# Tuning a minibinder against a fungal phosphoesterase

The target was a calcineurin-like phosphoesterase domain-containing protein from Sordariomycetes, possibly represented here by one domain.

Target sequence: MAPSDIRFLVLSDTHDSAFPSELPPADVVLHCGDLTMIGGMSNYKAAIKSLSSCDAQLKLVIPGNHDVSLDPTWWANNANEGDDLKEPKKAIDLFNQSGVNLLSEGYHSFTLKDGRSFTLYASPYTPEFNGYAFSYGPHEDRFNPAETTLSDLGKNVVRGPKPLSSEVDILITHGPPQVPCEDYRLDLDGKGVNCGCSKLWQAVQRIRPRIHCFGHLHEGYGSQVIEWRTNGTQTVADPVIKEGNIIKAPEREARKTLLVNAAVMNHHGPNNKPWLVDY

Starting 92-residue minibinder: YEEILEVLNKAEFQDLELMKQDFITAVNVFPNDPERLLRTFEFMLKLLGKEIEKRRRRRERDGDATEEEREEDEEAQEVYDKLKELIEKMKQ

Folding the sequences together gives this model.
């Protein structure tokens, strides 16, 4: 019996578009959110159909900020008059009745049919921009437990209910961390400004997963490896890879994390290639 | 559509850059579906309006906005007003 790498097909930010044609087979599909432009039951059904058509044993999805009706609190406060206030429950039930796993925020463990396994932390939340769903404000720390916070947020920090507190193989979030390296490119907006979350970066720096997958910021499409130094300083991010390729995740002992911004949407449509990541 | 992009491209307010991403995405996804495009634009405009109002309430409560913050609020309101006008034209 020869163990083999787990192959992940990673994509994000499809925004109601058709998935790229002729996607290669994989063991696991990871979709990092923004399945829809503005929610809607027919749109979720279409996304489930696209995900179900992928040649993979597991299809794992988080919501993005555009999947507004998957956030029950947001929907209760923001749905228009006449909208179905029960759409969040109906949509979540729709995923539960399908072969597509809509991941709750927090930790998950998966075992493939052949016994290969992995752990994963999922969160759909991003910094508040323009009032979309699944957001947190500047005084909220979604990812860091109170005992690990060294930030300037002070004593009035609002904590997330399921912080990233323990070691995990794979981190999936909708948005990117803001890595404070000069050559880091995975959180750029359309003007070239780094817009990632510094609180998420603090969590990534603490936990050091093998792989961190995300989307949200379409201009940041690409992958980069972060090397962790022993003297407490950040290492430099390796040069960005801008074309979807097969990438081998660093060995856990290598003191590296592979970051992947898998947003398939760019300025001209859903034209960026999904990533294949061998774990 | 081109007029909407022109309004968004002139804005220097950082939150509007993500709004520009959303408008461009909608056009790319719904090129042949004007009803979904219009509905999506109206949704995004409503969110911008709520964000502008939230910022004004926060600054009124705190009572101390910088000149830069005031300029950003004015730019956001101008963008909102122009987008609203353009989106209303699309309904006709």
């Amino acid at each position: 019996m020869a163990p083999s790498d787990i192959r992940f097909l990673v994509l994000s930010d499809t925004h109601d578009s058709a998935f790229p044609s002729e996607l290669p087979p994989a063991d696991v599909v990871l979709h990092c959110g923004d399945l829809t432009m503005i929610g809607g039951m027919s749109n979720y059904k279409a996304a489930i159909k696209s995900l179900s058509s992928c040649d993979a044993q597991l299809k794992l999805v988080i919501p993005g900020n555009h999947d507004v009706s998957l956030d029950p609190t947001w929907w209760a406060n923001n749905a228009n008059e006449g909208d179905d206030l029960k759409e969040p429950k109906k949509a979540i039930d729709l995923f539960n009745q399908s072969g597509v796993n809509l991941l709750s925020e927090g930790y998950h463990s998966f075992t493939l049919k052949d016994g290969r396994s992995f752990t994963l932390y999922a969160s759909p939340y991003t910094p508040e921009f323009n009032g979309y769903a699944f957001s947190y404000g500047p005084h909220e720390d979604r990812f860091n437990p109170a005992e690990t916070t060294l930030s300037d947020l002070g004593k009035n920090v609002v904590r997330g209910p399921k912080p990233l507190s323990s070691e995990v193989d794979i981190l999936i979030t909708h948005g990117p961390p803001q890595v404070p390296c000069e050559d880091y490119r995975l959180d750029l907006d359309g003007k070239g400004v780094n817009c990632g979350c510094s609180k998420l970066w603090q969590a990534v720096q603490r936990i050091r997963p093998r792989i961190h997958c995300f989307g949200h910021l379409h201009e940041g499409y690409g992958s980069q490896v972060i090397e962790w130094r022993t003297n407490g300083t950040q290492t430099v991010a390796d040069p960005v890879i801008k074309e979807g390729n097969i990438i081998k995740a660093p060995e856990r002992e290598a003191r590296k994390t592979l970051l992947v911004n898998a947003a398939v949407m760019n300025h001209h449509g859903p034209n960026n290639k999904p990533w294949l990541v061998d774990y | 559509y081109e007029e909407i992009l022109e309004v968004l491209n002139k804005a220097e307010f950082q939150d509007l850059e993500l709004m520009k991403q959303d408008f461009i995405t909608a056009v790319n996804v719904f090129p042949n579906d004007p009803e979904r495009l219009l509905r999506t634009f109206e949704f995004m405009l409503k969110l911008l309006g709520k964000e502008i109002e939230k910022r004004r309430r926060r600054r009124e409560r705190d009572g101390d906005a910088t000149e830069e913050e005031r300029e950003e609020d004015e730019e956001a309101q101008e963008v909102y007003d122009k987008l609203k006008e353009l989106i209303e034209k699309m309904k006709q």

The target site consisted mostly of loops. It combined histidines (H15, H66, H216, H218, H267), hydrophobic side chains (M37, I38, V68, W74, F129, Y132) and charged groups (D16, E128, D189, K191). The binder faced it mainly with helices 2 and 3.

Every structure and every rise, fall or tie below was computed rather than measured. Mutations always refer to the binder, and each variant was made from and compared with the current lead, initially the starting design.

## 1. I24L, F43Y

With I24L and F43Y, predicted affinity held about level, and the starting design stayed. On helix 3, the new tyrosine formed hydrogen bonds to target D83 and the N80 backbone, but left V68 and Y132. On helix 2, binder L24 lost isoleucine's contact with target H267. Gains and losses may have cancelled.

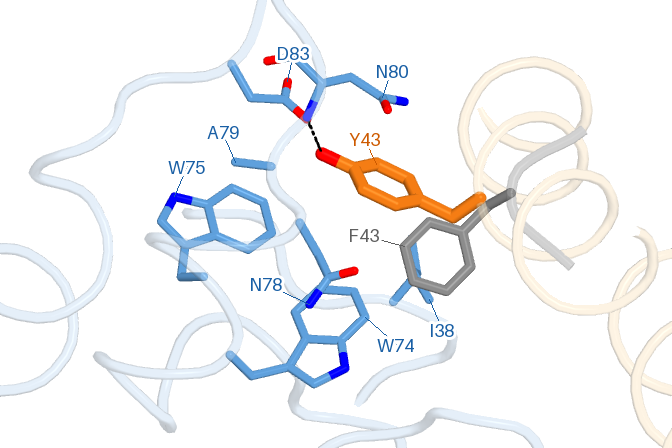
F43Y near target I38, W74, N80 and D83, with the old side chain gray, the new one orange and target residues blue. Dashes in these pictures mark polar contacts in a single prediction; some don't hold up in repeat predictions, and the text doesn't count them.

## 2. Q21Y, R36L, L47Y, K50Y

Q21Y, R36L, L47Y and K50Y made predicted affinity fall sharply. Binder Q21 had hydrogen-bonded to the backbone of target H216 and H218, whereas the bulkier tyrosine lay against N266 and H267. R36L removed a salt bridge to target D16, and K50Y a hydrogen bond to N78. The added rings apparently could not compensate.

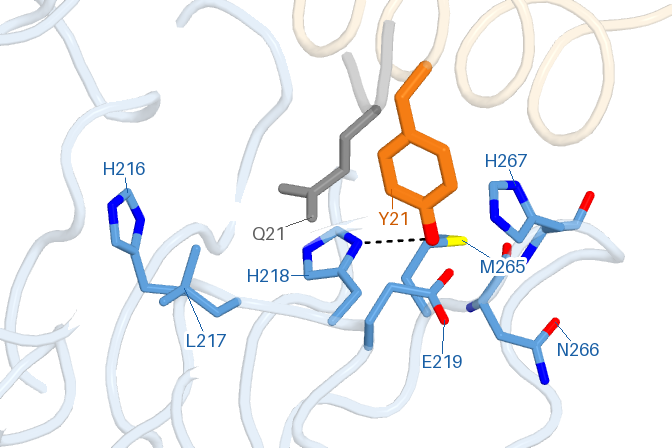
Q21Y among target H216, H218, N266 and H267.

## 3. E17N, D22H, I24R, N28S

After E17N, D22H, I24R and N28S, all on helix 2, predicted affinity fell. The histidine kept aspartate's hydrogen bonds to target H66 and Y132, and the arginine added one to H267. Shortened side chains may have outweighed this: binder N17 lost target D189 and G190, while the serine no longer bonded to the target's H267 backbone.

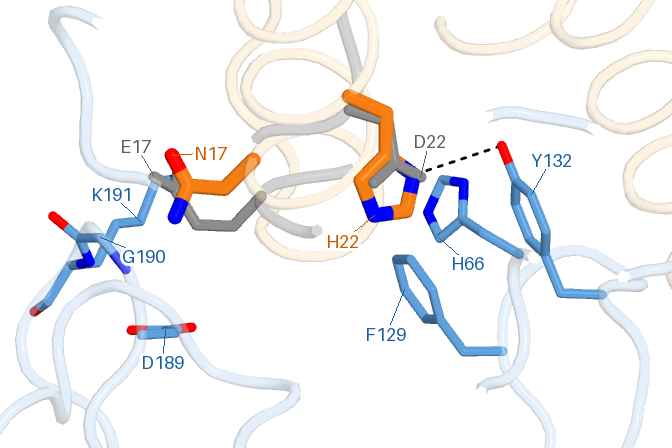
D22H and E17N with target H66, Y132, D189 and K191.

## 4. Q21N, D22S, K46I, K54A

The combination Q21N, D22S, K46I and K54A brought a large fall in predicted affinity. Asparagine, one methylene shorter than glutamine, lost the bonds to the target's H216 and H218 backbone. Serine reached target H66 but not Y132. On helix 3, a hydrogen bond to target N80 and a salt bridge to E128 disappeared, suggesting that both reach and polarity mattered.

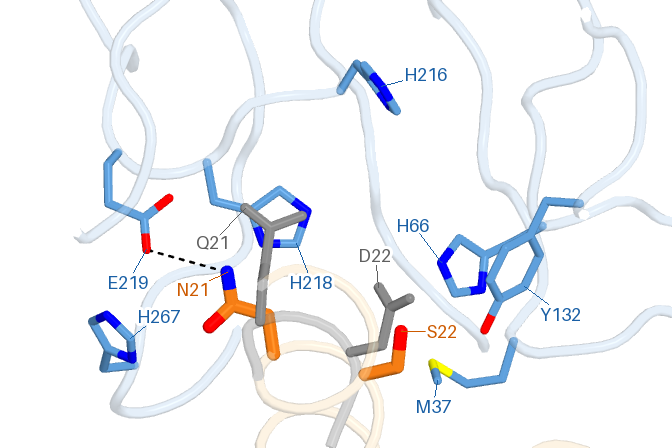
D22S and Q21N beside target H66, Y132, H216 and H218.

## 5. E17Q, R36Q, M44F, E71R

With E17Q, R36Q, M44F and E71R, predicted affinity rose, and this variant became the current lead. Binder M44 on helix 3 had only grazed target Y132; phenylalanine rested against M37, H66 and Y132. E17Q removed a negative charge near target D189 while retaining contact with K191. Either could have helped, despite R36Q giving up the salt bridge to target D16. Binder R71 made no lasting contact.

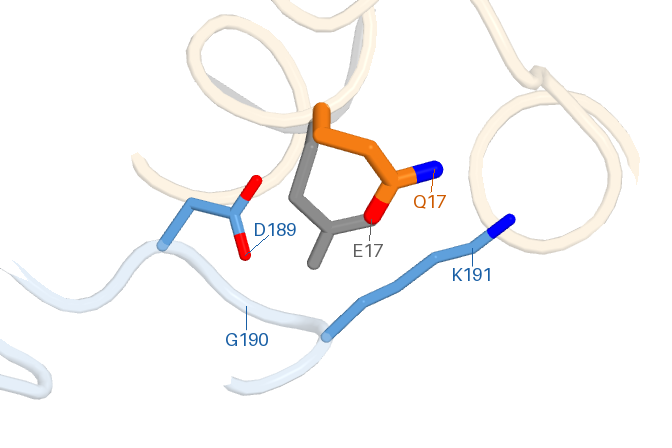
E17Q beside target D189, G190 and K191.

## 6. N9D, K10R, P31A, T66S

Adding N9D, K10R, P31A and T66S made predicted affinity rise, and all four were carried forward. The contacts did not explain why. On helix 1, binder position 9 bonded to target K191 through its own backbone both before and after. The other new residues, two of them in loops, had no persistent target partner.

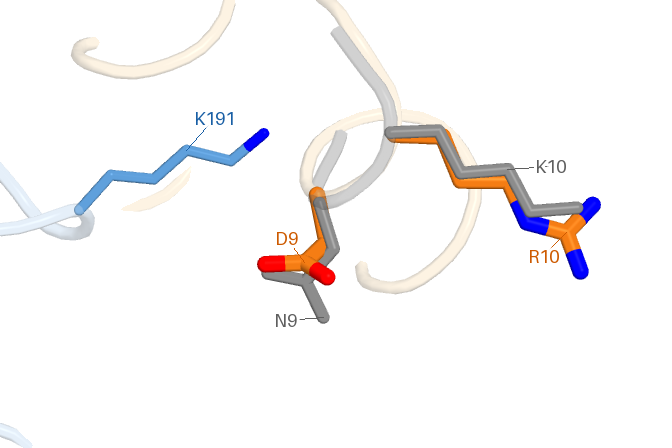
N9D and K10R near target K191.

## 7. Q14E, Q17L

For Q14E and Q17L, predicted affinity fell. Binder position 14 exchanged a hydrogen bond to target D189 for a salt bridge to K191, while the leucine scarcely reached that lysine. Bonds from the binder backbone to target K191 and N130 also vanished. Leucine may have suited this charged loop poorly, and a new salt bridge did not guarantee a gain.

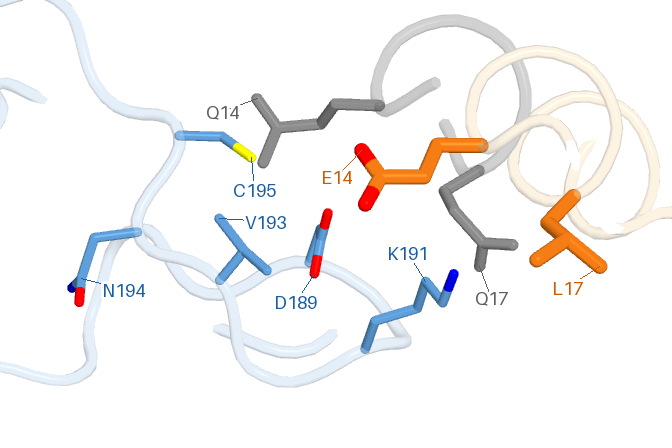
Q14E and Q17L with target D189, K191 and C195.

## 8. Q17E, N28Q

Pairing Q17E with N28Q led to a fall in predicted affinity, although both added contacts. Binder Q28 bonded to the backbone of target G269 as well as H267. The restored glutamate formed a salt bridge with target K191, but also sat near the negative D189. That repulsion was a plausible cost, though the longer glutamine could have contributed.

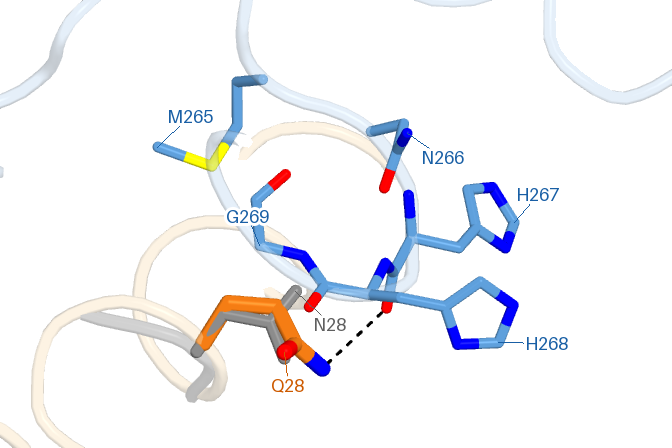
N28Q against target H267, H268 and G269.

## 9. R39K, I52V, K54R, K89E

R39K, I52V, K54R and K89E left predicted affinity essentially unchanged and were not adopted. Binder positions 52 and 89 lacked stable target contacts, and position 39 only brushed target I38. K54R lost the salt bridge to target E128, hinting that this pairing contributed little.

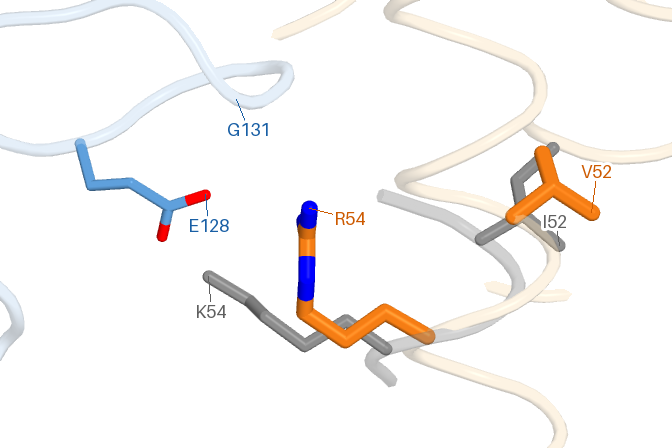
K54R and I52V with target E128 and G131.

## 10. D15N, R39K

With D15N and R39K, predicted affinity rose, and both entered the current lead. Binder D15, early in helix 2, had bonded to target N130 through its own backbone. Asparagine, whose amide can both donate and accept hydrogen bonds, engaged N130 with its side chain. Binder K39 settled against target I38. Its earlier appearance in a neutral variant pointed toward D15N, without isolating it.

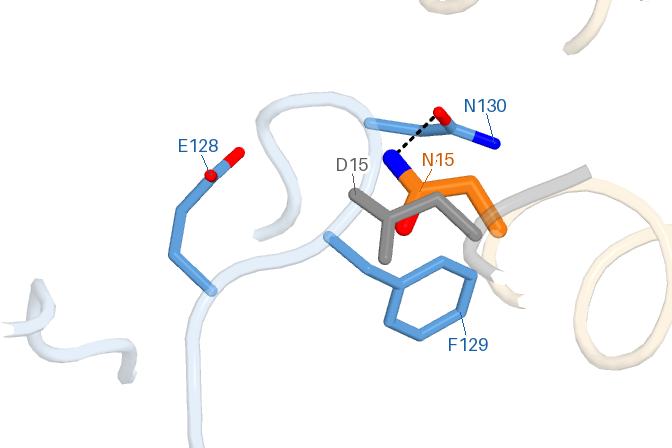
D15N beside target E128, F129 and N130.

## 11. R10E, N15W, D22F, F30M

R10E, N15W, D22F and F30M produced a steep fall in predicted affinity. Binder W15 and F22 both found target F129, but the side-chain hydrogen bonds to target N130, H66 and Y132 were gone. Binder M30 kept target M37 and lost D16. Aromatic bulk seemed a poor substitute for small, well-placed polar groups.

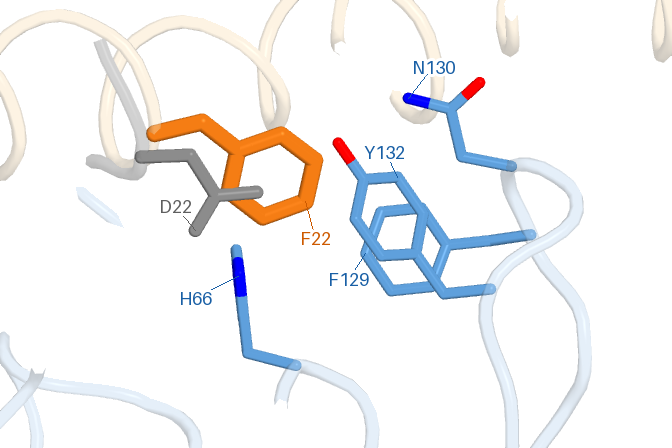
D22F among target H66, F129, N130 and Y132.

## 12. N15D, Q17E

When N15D and Q17E restored two starting residues, predicted affinity fell. Binder D15 again bonded to target N130 only through its own backbone, and binder E17 put negative charge back beside target D189. This agreed with variants 5, 8 and 10 in suggesting a preference for neutral amides over acids here.

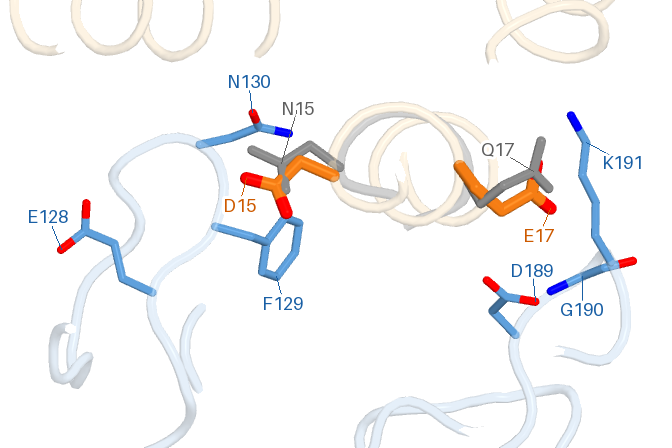
Q17E and N15D with target F129, N130, D189 and K191.

## 13. D9E, E12D, N28H, K46G

Following D9E, E12D, N28H and K46G, predicted affinity fell. The histidine stayed against target H268 and G269 but lost the bond to the H267 backbone. Glycine, lacking a side chain, gave up lysine's bonds to target N78 and N80 and may have destabilized helix 3. Binder position 9 also lost its bond to target K191.

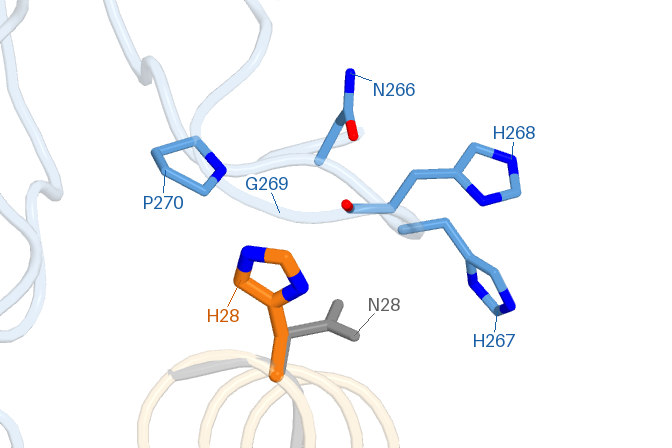
N28H near target H267, H268 and G269.

## 14. R10F, Q17I, M19Q, F30Y

The variant carrying R10F, Q17I, M19Q and F30Y showed a large fall in predicted affinity. The tyrosine gained a hydrogen bond to target D16, but the isoleucine lost touch with D189 and K191. Unmutated binder residues D9, Q14 and N15 lost hydrogen bonds too, suggesting that this whole end of the interface had loosened.

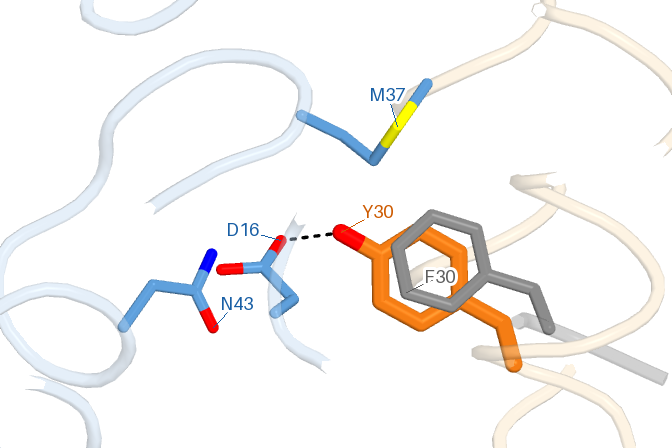
F30Y with target D16, M37 and N43.

## 15. F43Y, K46N, L47Q, E51L

With F43Y, K46N, L47Q and E51L on helix 3, predicted affinity fell. This time the tyrosine lost target V68 and W74 without gaining hydrogen bonds, and binder N46 lacked lysine's bonds to target N78 and N80. These losses apparently outweighed glutamine's new bond to the target's G131 backbone and the removal of an acid near target E128.

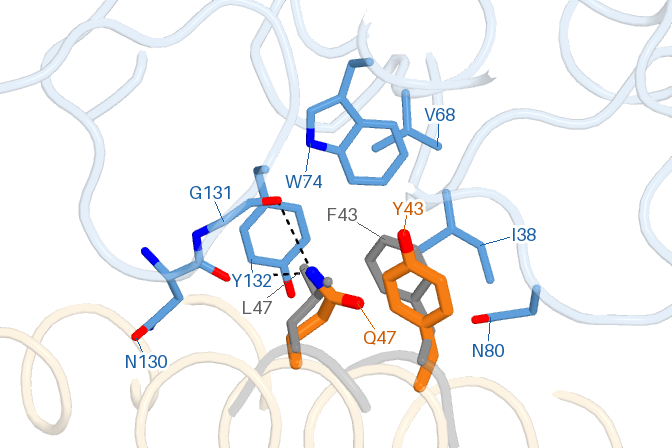
F43Y and L47Q among target I38, V68, W74, G131 and Y132.

## 16. A26Y, V29H, L48A, K50Q

A26Y, V29H, L48A and K50Q made predicted affinity fall steeply. Binder Y26 bonded to target D16, but the histidine traded valine's contacts with target D16 and M265 for S17. Nearby binder N28 lost target H268 and G269, perhaps because the larger residues crowded this end of helix 2. K50Q also removed a hydrogen bond to target N78.

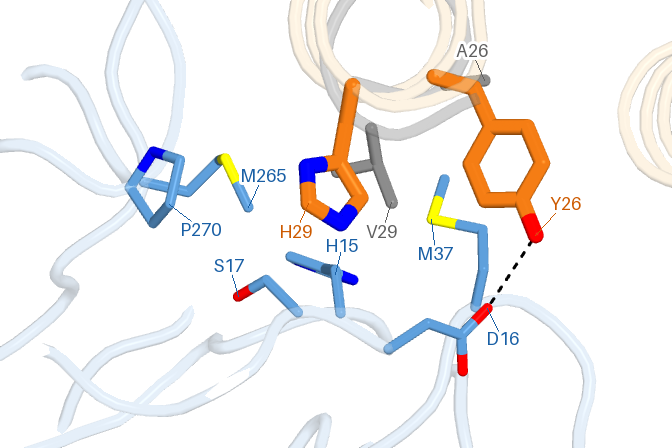
V29H and A26Y near target D16, S17, M37 and M265.

## The final design

Variant 10 was the best overall, with predicted affinity far above the start and a confidently modelled interface. It carried N9D, K10R, D15N, E17Q, P31A, R36Q, R39K, M44F, T66S and E71R.

Final sequence: YEEILEVLDRAEFQNLQLMKQDFITAVNVFANDPEQLLKTFEFFLKLLGKEIEKRRRRRERDGDASEEERREDEEAQEVYDKLKELIEKMKQ

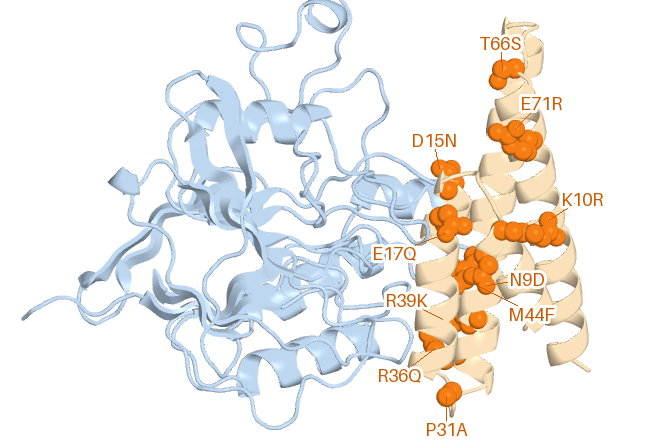
The final complex, with the target pale blue, the binder pale orange and side chains that differ from the start as orange spheres.

## What this target wants

Because mutations always came in groups, preferences at single positions remain inferences. On binder helix 2, the predictions favored polar side chains of suitable length: N15 for target N130, neutral Q17 beside target D189 and K191, Q21 for the target's H216 and H218 backbone, D22 for target H66 and Y132, and N28 for the target's H267 backbone. Binder L18, I24, T25, V29 and F30 supplied the surrounding packing.

On binder helix 3, they favored aromatic rings, with F43 against target I38, V68, W74 and Y132, and F44 against target M37. The binder's long K46 and K50 side chains supplied hydrogen bonds around target N78 and N80.

The predictions argued against acids at binder positions 15 and 17, aliphatic residues at 17, shorter side chains at 21, 22, 28 and 46, and bulky rings at 15, 21, 22, 26, 28 and 29.